# An antibody interface with a YopX protein domain-containing protein

The target was a YopX protein domain-containing protein, with the sequence: MYGWIITRDVLFEKGDHSEAETEKIGTMGGHNTTFSKEEILKGVAFQMYDDDMNLYYEGKIVGDYDGFEPLDDFGMPNAGCTSIWYNGKQL

Starting antibody Fv, its heavy (HC) and light (LC) chains each numbered sequentially: VH: EVQLQQSGAELVKPGASVKLSCTSSGFTSTTGLFQWVKQRPEEGLEWIGRINLYNRNTKYDPKFQGKATITVDTSSNTAYLQLNSLTSEDTALYYCTRFAFRGGKKYIYWGQGTLVTVSA VL: DIQMTQSPASLSASVGETVTITCRASGNIYSILSWFQQKQGKSPQLLVYSASRLADGVPSRFSGSGSGTQYSLKINSLQPEDFGTYYCQHMYSYPFTFGGGTKLEIK

Predicted starting complex, target first:
């Protein structure tokens, strides 16, 4: 079981005219409600980028994860992120 | 030009298995998300699951756990859907999809569909 | 799992009318919602993503709106080529469920 949360939405900050005008900060993913928002916010930081190294999202993750979950669950299907980074290293 | 080409129609007996294929071309990303979707007329579109081409991680709708297995061959840009223990309820059109993002816009490409008919 | 309730299941309208199709999610999906059009005998095609962003090549008479759990697809000035079946899909959490569909028939 794992949980992640989006803490920064760079696409929204840049005023992407095609967004639903809904900021994605606070979006949570994972298998269930095992982790509170407060617990996830204390988790390990990640950043998600596109192929050109444009930052799209930042977030936090907790639990039993391999590290690709925010990318597979959210960044790629929602915005086309292609990489996820932890502690300055691409996974 | 981006394309998804699916394998041909299947006519099979109950209890058999089939493996459908979906070959993509014209995509420039080394990472990609393939999805499989089932369509029966009375139920509309049903999401089966997805696979990340790069890391091969899968997720399934619980309804298809044990029924469907999604795999990929990264070198040929081909996704596969294996369906086991076929019954008449598996008779459907099966689509593959793949996402692409270009110029800040999202594209969802669909294959032409593969008809699977399960007949005694 | 988040369920998508799409309404109406079928709809008859005349050319030139404005129609609205709705999808309700059983929980917040943060505007991570797409609309698809499927014409008879063809694969579905993306119309709208992120609730309100129009896909490339889609006529401006289509528009999406909504947030939270309530979302709509609006078709202004209905054309004969618009008949078919419309589906919403959320991609917020697994499974990425579709709505039940709306069959649009033109009188």

All structures were computed, and the effect of each mutation was inferred from those models rather than measured.

## Contacts along the target's helical face

With HC F101S, the binder was predicted to bind the target far less avidly. The phenylalanine, in CDR-H3, had lain against target N78, A79 and G80, and with serine no reliable complex could be modelled. A small hydroxyl side chain probably could not replace the broad surface of the ring, and the starting design remained the parent.

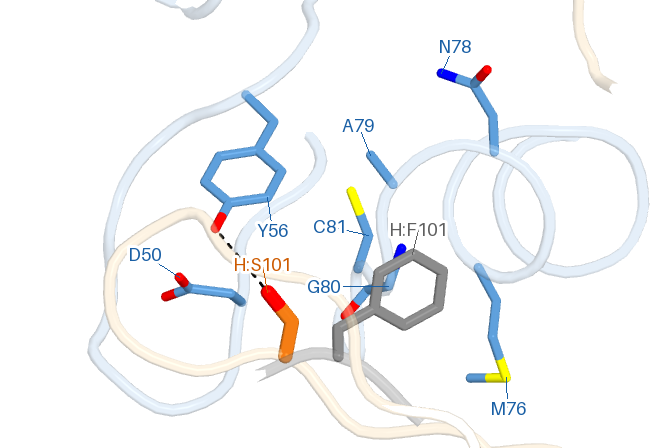
HC F101S near target N78, A79 and G80, with the old side chain in gray, the new one in orange and target residues in blue. In every panel, a dashed line is a polar contact in that particular model; the text follows the consensus of the predictions, so the two can differ.

LC I32L, in CDR-L1, was likely beneficial for binding relative to the parent. Leucine kept the isoleucine's contacts with target K24 and F74 and also reached N78, while HC R50 gained a salt bridge to target D72. Moving the branch point outward apparently improved the fit without sacrificing hydrophobicity. This variant became the parent.

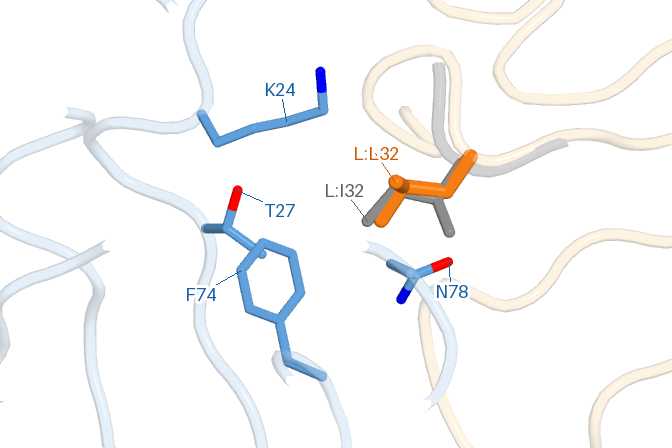
LC I32L with target K24, T27, F74 and N78.

A change was made in CDR-H2, HC N55R, and the predicted outcome was a decline in binding. Arginine still touched target F68 and turned the asparagine's hydrogen bond to D72 into a salt bridge. However, although HC N57 gained a hydrogen bond to target D72, HC N52 lost its hold on that residue and HC R50 its close packing. The longer side chain seemed to disturb its neighbours, and it was discarded.

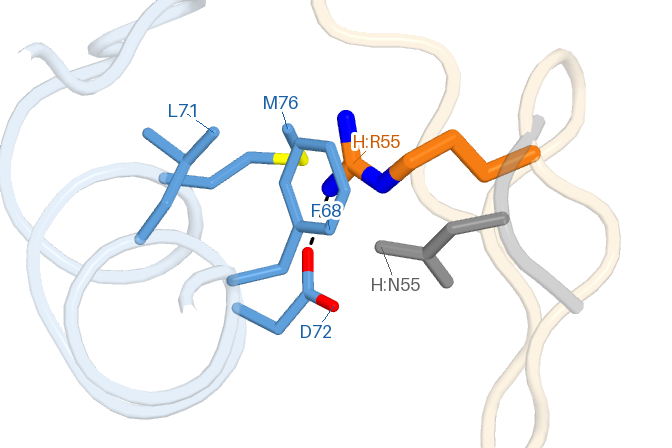
HC N55R with target F68, L71, D72 and M76.

Were HC F99L/LC Y92M adopted, the target was expected to be held far more weakly. In CDR-H3, leucine still met target P77, as phenylalanine had. In CDR-L3, methionine touched target T27 and M28 but lacked the tyrosine's hydrogen bond to the M28 backbone. Hydrogen bonds from HC N57 to target D66 and from LC Y94 to target D73 also disappeared. This variant alone could not apportion the loss between the mutations, and neither was kept.

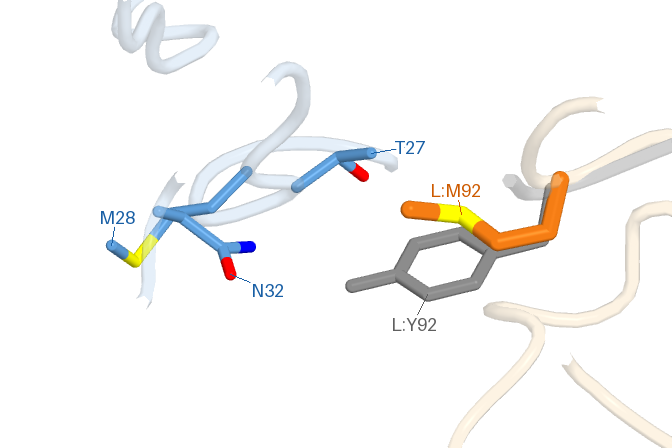
LC Y92M, from the double variant, with target T27, M28 and N32.

## The CDR-H3 tip and CDR-L3

With HC G104R, the binder was predicted to bind more avidly. Glycine had made no lasting contact from this part of CDR-H3, whereas arginine lay against target L11, D16 and Y56 and hydrogen-bonded to the backbone of A79. A long, positively charged side chain plausibly suited a patch that combined nonpolar surface with an acidic residue. The mutation was carried forward.

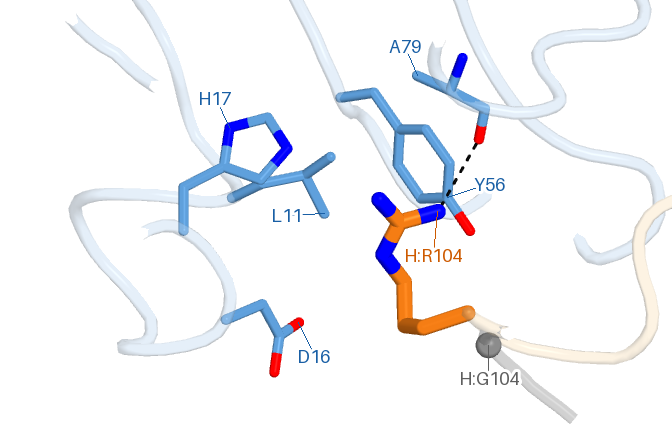
HC G104R with target L11, D16, H17, Y56 and A79.

LC Y92M on its own was likely neutral for binding, and the parent was retained. Methionine preserved the contact with target T27, so the tyrosine's lost hydrogen bond to the M28 backbone appeared dispensable. This pointed to HC F99L as the costly part of the earlier pair, perhaps because an aromatic ring covers target P77 better, although that mutation was not tested alone and the parent had since changed.

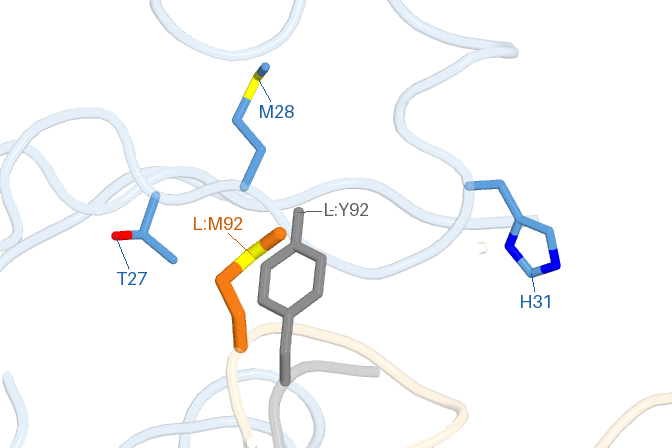
LC Y92M with target T27, M28 and H31.

## CDR-H2 and the light chain at the target's charged residues

The pair HC N55R/LC A55E was introduced, and the predicted outcome was a large decline. Arginine again touched target F68 and exchanged a hydrogen bond for a salt bridge to D72. HC N52 lost its packing against target D72, and HC N57 switched from target D66 to D72. Neither alanine nor glutamate at LC 55, in CDR-L2, made a steady contact, so the contacts did not explain why this rejected pair fared worse than arginine alone had in an earlier parent.

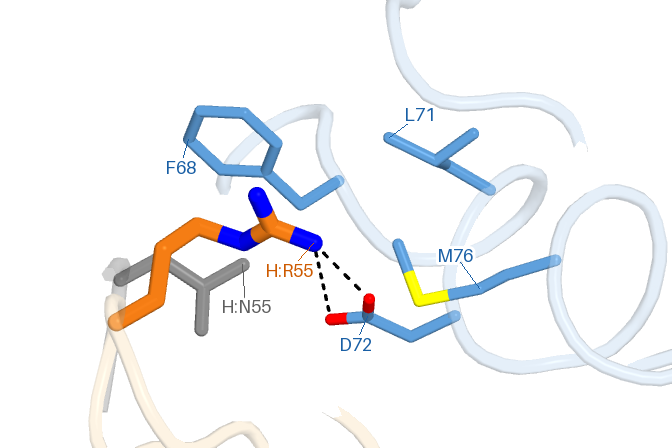
HC N55R, from the double variant, with target F68, L71, D72 and M76.

Were LC S50D adopted, the target was expected to be held more weakly. The CDR-L2 serine had only grazed target E21, and aspartate placed a negative charge close to that glutamate. Repulsion was the likely cause, and serine was kept.

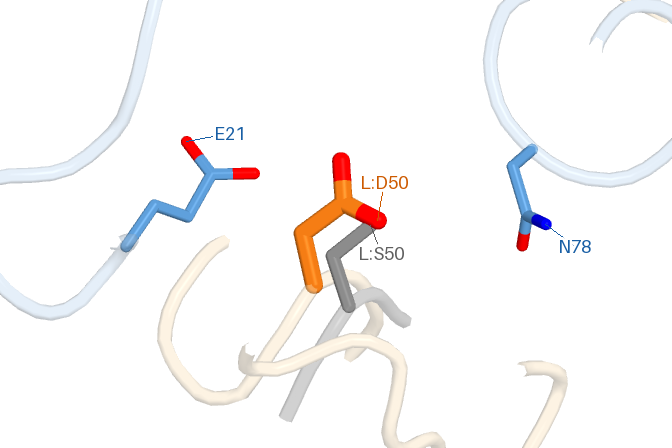
LC S50D with target E21 and N78.

With HC K59A, the binder was predicted to bind less avidly. The lysine, in CDR-H2, had merely brushed target Y2 and D73, and alanine reached neither. Even a loosely placed positive charge may have helped beside this acidic stretch, since electrostatic attraction does not require tight packing. The parent was unchanged.

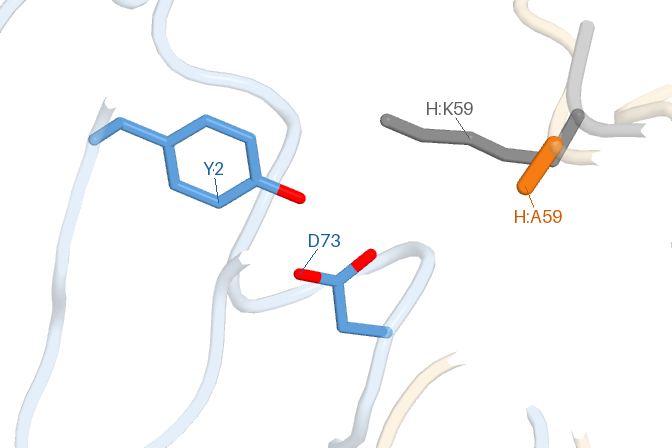
HC K59A with target Y2 and D73.

HC R50Y/HC K59V was likely very detrimental to binding. The arginine in CDR-H2 had formed salt bridges with target D72 and D73, with the lysine lying loosely by target Y2 and D73. No dependable arrangement was obtained for the variant, so its contacts could not be read. Removing both positive charges opposite the aspartates was a plausible cause, and the pair was dropped.

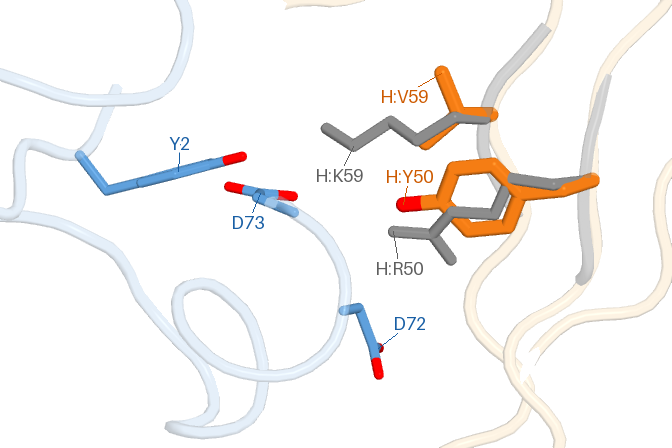
HC R50Y/HC K59V laid onto the parent's pose, with target Y2, D72 and D73.

The binder received HC S29P/LC L32E, and the predicted outcome was a steep decline. Neither serine nor proline at HC 29, in CDR-H1, engaged the target steadily. Glutamate at LC 32 gained a salt bridge to target K24 and still touched N78, but lost the leucine's contact with F74, while LC Y94 lost its hydrogen bond to target D73. A charge may have been ill suited to this partly hydrophobic site, although proline could also have strained its loop. Neither mutation was retained.

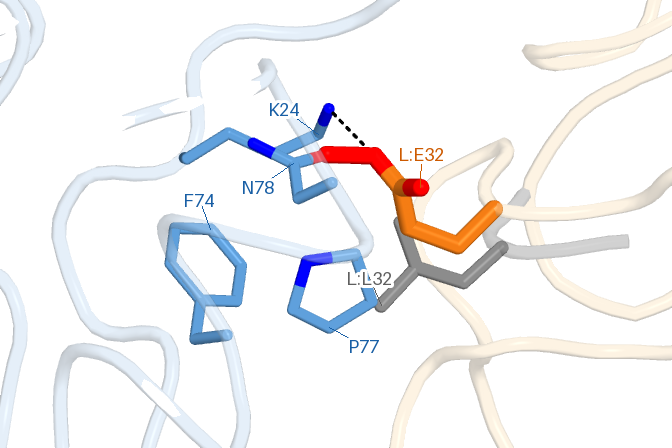
LC L32E, from the double variant, with target K24, F74, P77 and N78.

Were HC R50N adopted, the target was expected to be held far more weakly. The short, neutral asparagine made no stable contact in place of the salt bridges to target D72 and D73. The binder shifted on the target, separating HC T31 from target M76 and breaking the LC Y94 hydrogen bond to target D73. Together with the tyrosine-containing variant, this suggested that the arginine's charge and reach anchored the complex, and it was kept.

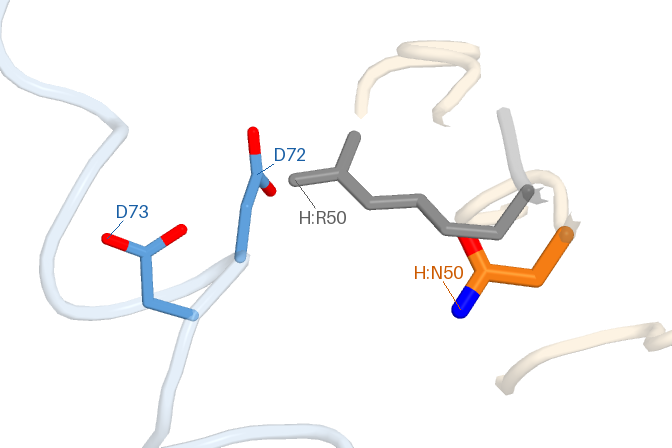
HC R50N with target D72 and D73.

## Around target D16, P77 and N78

With LC S31G/LC M91S, the binder was predicted to bind more avidly. In CDR-L3, serine kept the methionine's backbone hydrogen bond to target N78 and added one from its side chain. In CDR-L1, glycine only skimmed target A20 and E21, much as serine had skimmed A20. LC F96 came against target P77 as HC L33 left it. The added bond offered a reasonable explanation, but the mutations were not separated, and both passed into the new parent.

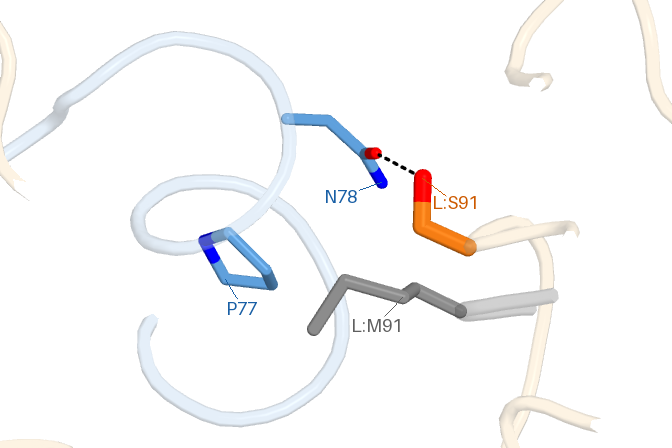
LC M91S, from the double variant, with target P77 and N78.

HC R104Y was likely detrimental to binding relative to this parent, in which the arginine also formed a salt bridge with target D16. Tyrosine touched and hydrogen-bonded to D16 but gave up the charge pairing and the contacts with target L11 and the A79 backbone. LC R53 lost its own salt bridge to target D16 as well. Bulk alone appeared insufficient here, and arginine stayed.

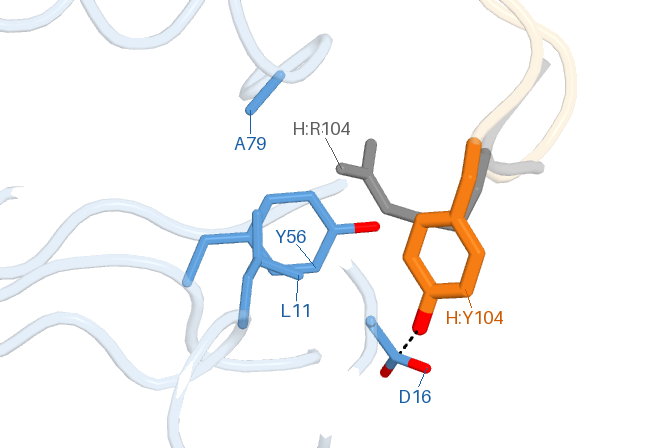
HC R104Y with target L11, D16, Y56 and A79.

A change was made in CDR-L3, LC F96T, and the predicted outcome was a decline. Phenylalanine had rested against target P77, whereas the smaller threonine made no persistent contact. Aromatic rings pack well against proline, and new hydrogen bonds from LC R53 to the target D16 backbone and from LC Y94 to target D73 apparently did not compensate. The variant was set aside.

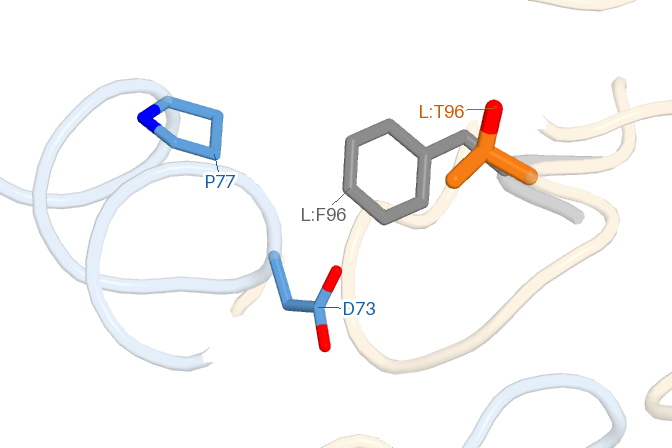
LC F96T with target D73 and P77.

## CDR-H2 and the CDR1 loops

Were HC N55L adopted, the target was expected to be held more weakly. Leucine touched target F68 and D72 but could not supply the asparagine's hydrogen bond. HC R50 moved its salt bridge from target D73 to D72, and, as with arginine at HC 55, HC N52 lost packing against target D72 while HC N57 bonded to it. The compact amide seemed to fit this network better than either replacement, and it was retained.

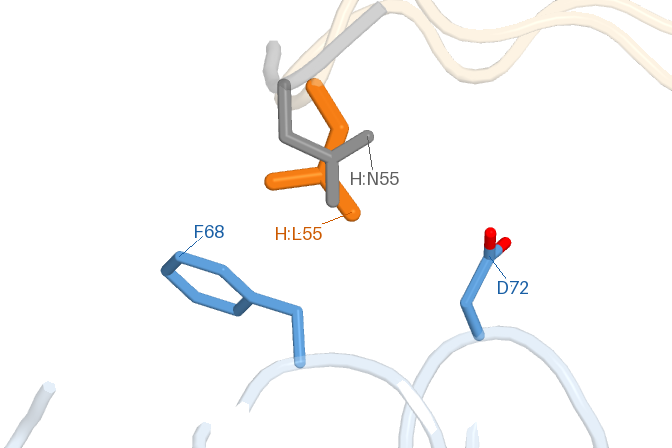
HC N55L with target F68 and D72.

With HC L33I/LC Y30M, the binder was predicted to bind much as before. Isoleucine in CDR-H1 preserved the leucine's contacts with target D72 and M76, and methionine in CDR-L1 preserved the tyrosine's contact with target K24. Both sites appeared to accept another largely nonpolar side chain, at least in combination, and the parent stood.

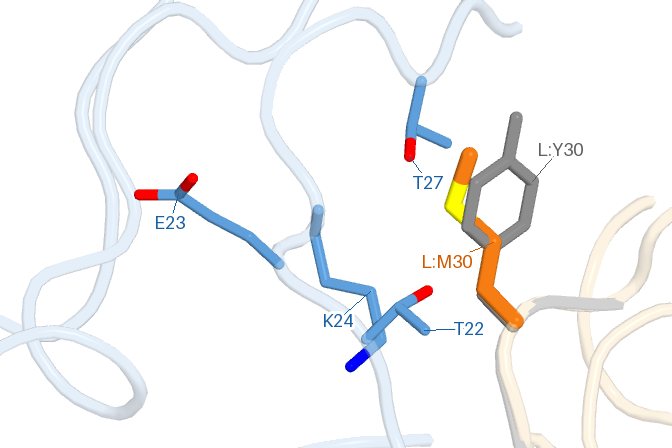
LC Y30M, from the double variant, with target T22, E23, K24 and T27.

HC S29L was likely neutral for binding. The CDR-H1 serine had made only glancing contact with target D51, and leucine formed no steady contact at all. The added hydrophobic surface presumably had nothing to meet, and the mutation was not adopted.

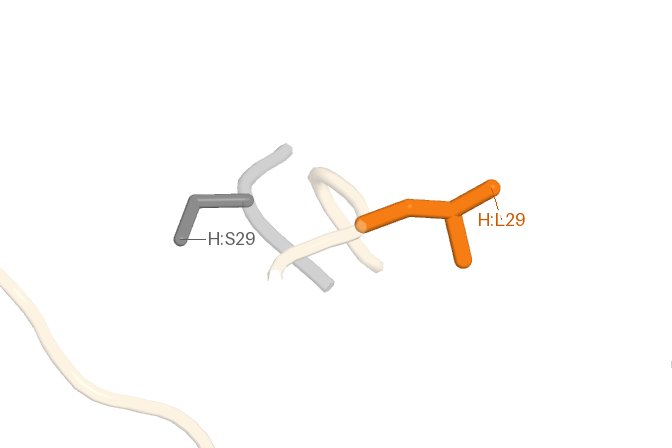
HC S29L, with the parent laid onto the variant's pose and no target residue near enough to be drawn.

## The assembled interface

The best design carried HC G104R and LC S31G/I32L/M91S. Its complex was modelled with confidence, and it was predicted to bind far better than the starting design.

Its sequence was: VH: EVQLQQSGAELVKPGASVKLSCTSSGFTSTTGLFQWVKQRPEEGLEWIGRINLYNRNTKYDPKFQGKATITVDTSSNTAYLQLNSLTSEDTALYYCTRFAFRGRKKYIYWGQGTLVTVSA VL: DIQMTQSPASLSASVGETVTITCRASGNIYGLLSWFQQKQGKSPQLLVYSASRLADGVPSRFSGSGSGTQYSLKINSLQPEDFGTYYCQHSYSYPFTFGGGTKLEIK

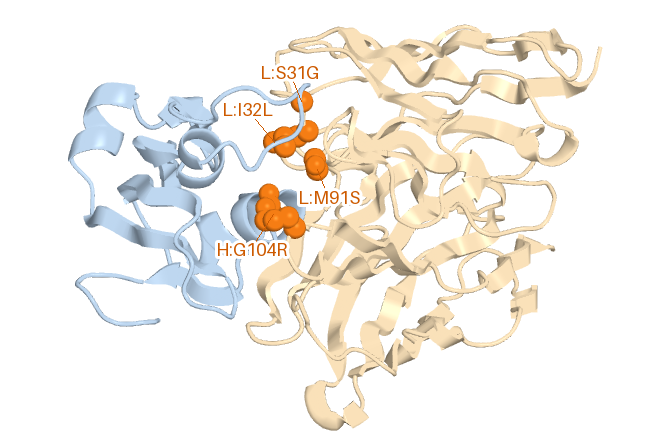
The whole final complex, with the target in pale blue, the binder in pale orange and side chains that differ from the start as orange spheres.

The predictions favored aromatic cover over target M76 to G80, supplied by HC F101, LC F96 and probably HC F99. Beside these, they favored leucine at LC 32 against target K24, F74 and N78. A serine at LC 91 that hydrogen-bonded to target N78 was also favored, though only tested together with glycine at LC 31.

At the target's acidic sites, the models preferred positive side chains in particular places: HC R50 opposite target D72 and D73, HC K59 near target Y2 and D73, and HC R104 spanning target L11, D16 and the A79 backbone. HC 55 was better served by asparagine, which worked alongside HC N52 at target D72. HC 29, HC 33, LC 30 and LC 92 tolerated the nonpolar replacements tried.

The predictions disfavored shrinking the central aromatic residues, removing those positive charges, and placing an acid near target E21 or, less certainly, against target F74. A new salt bridge was no assurance of a predicted gain when it came at the expense of neighbouring contacts.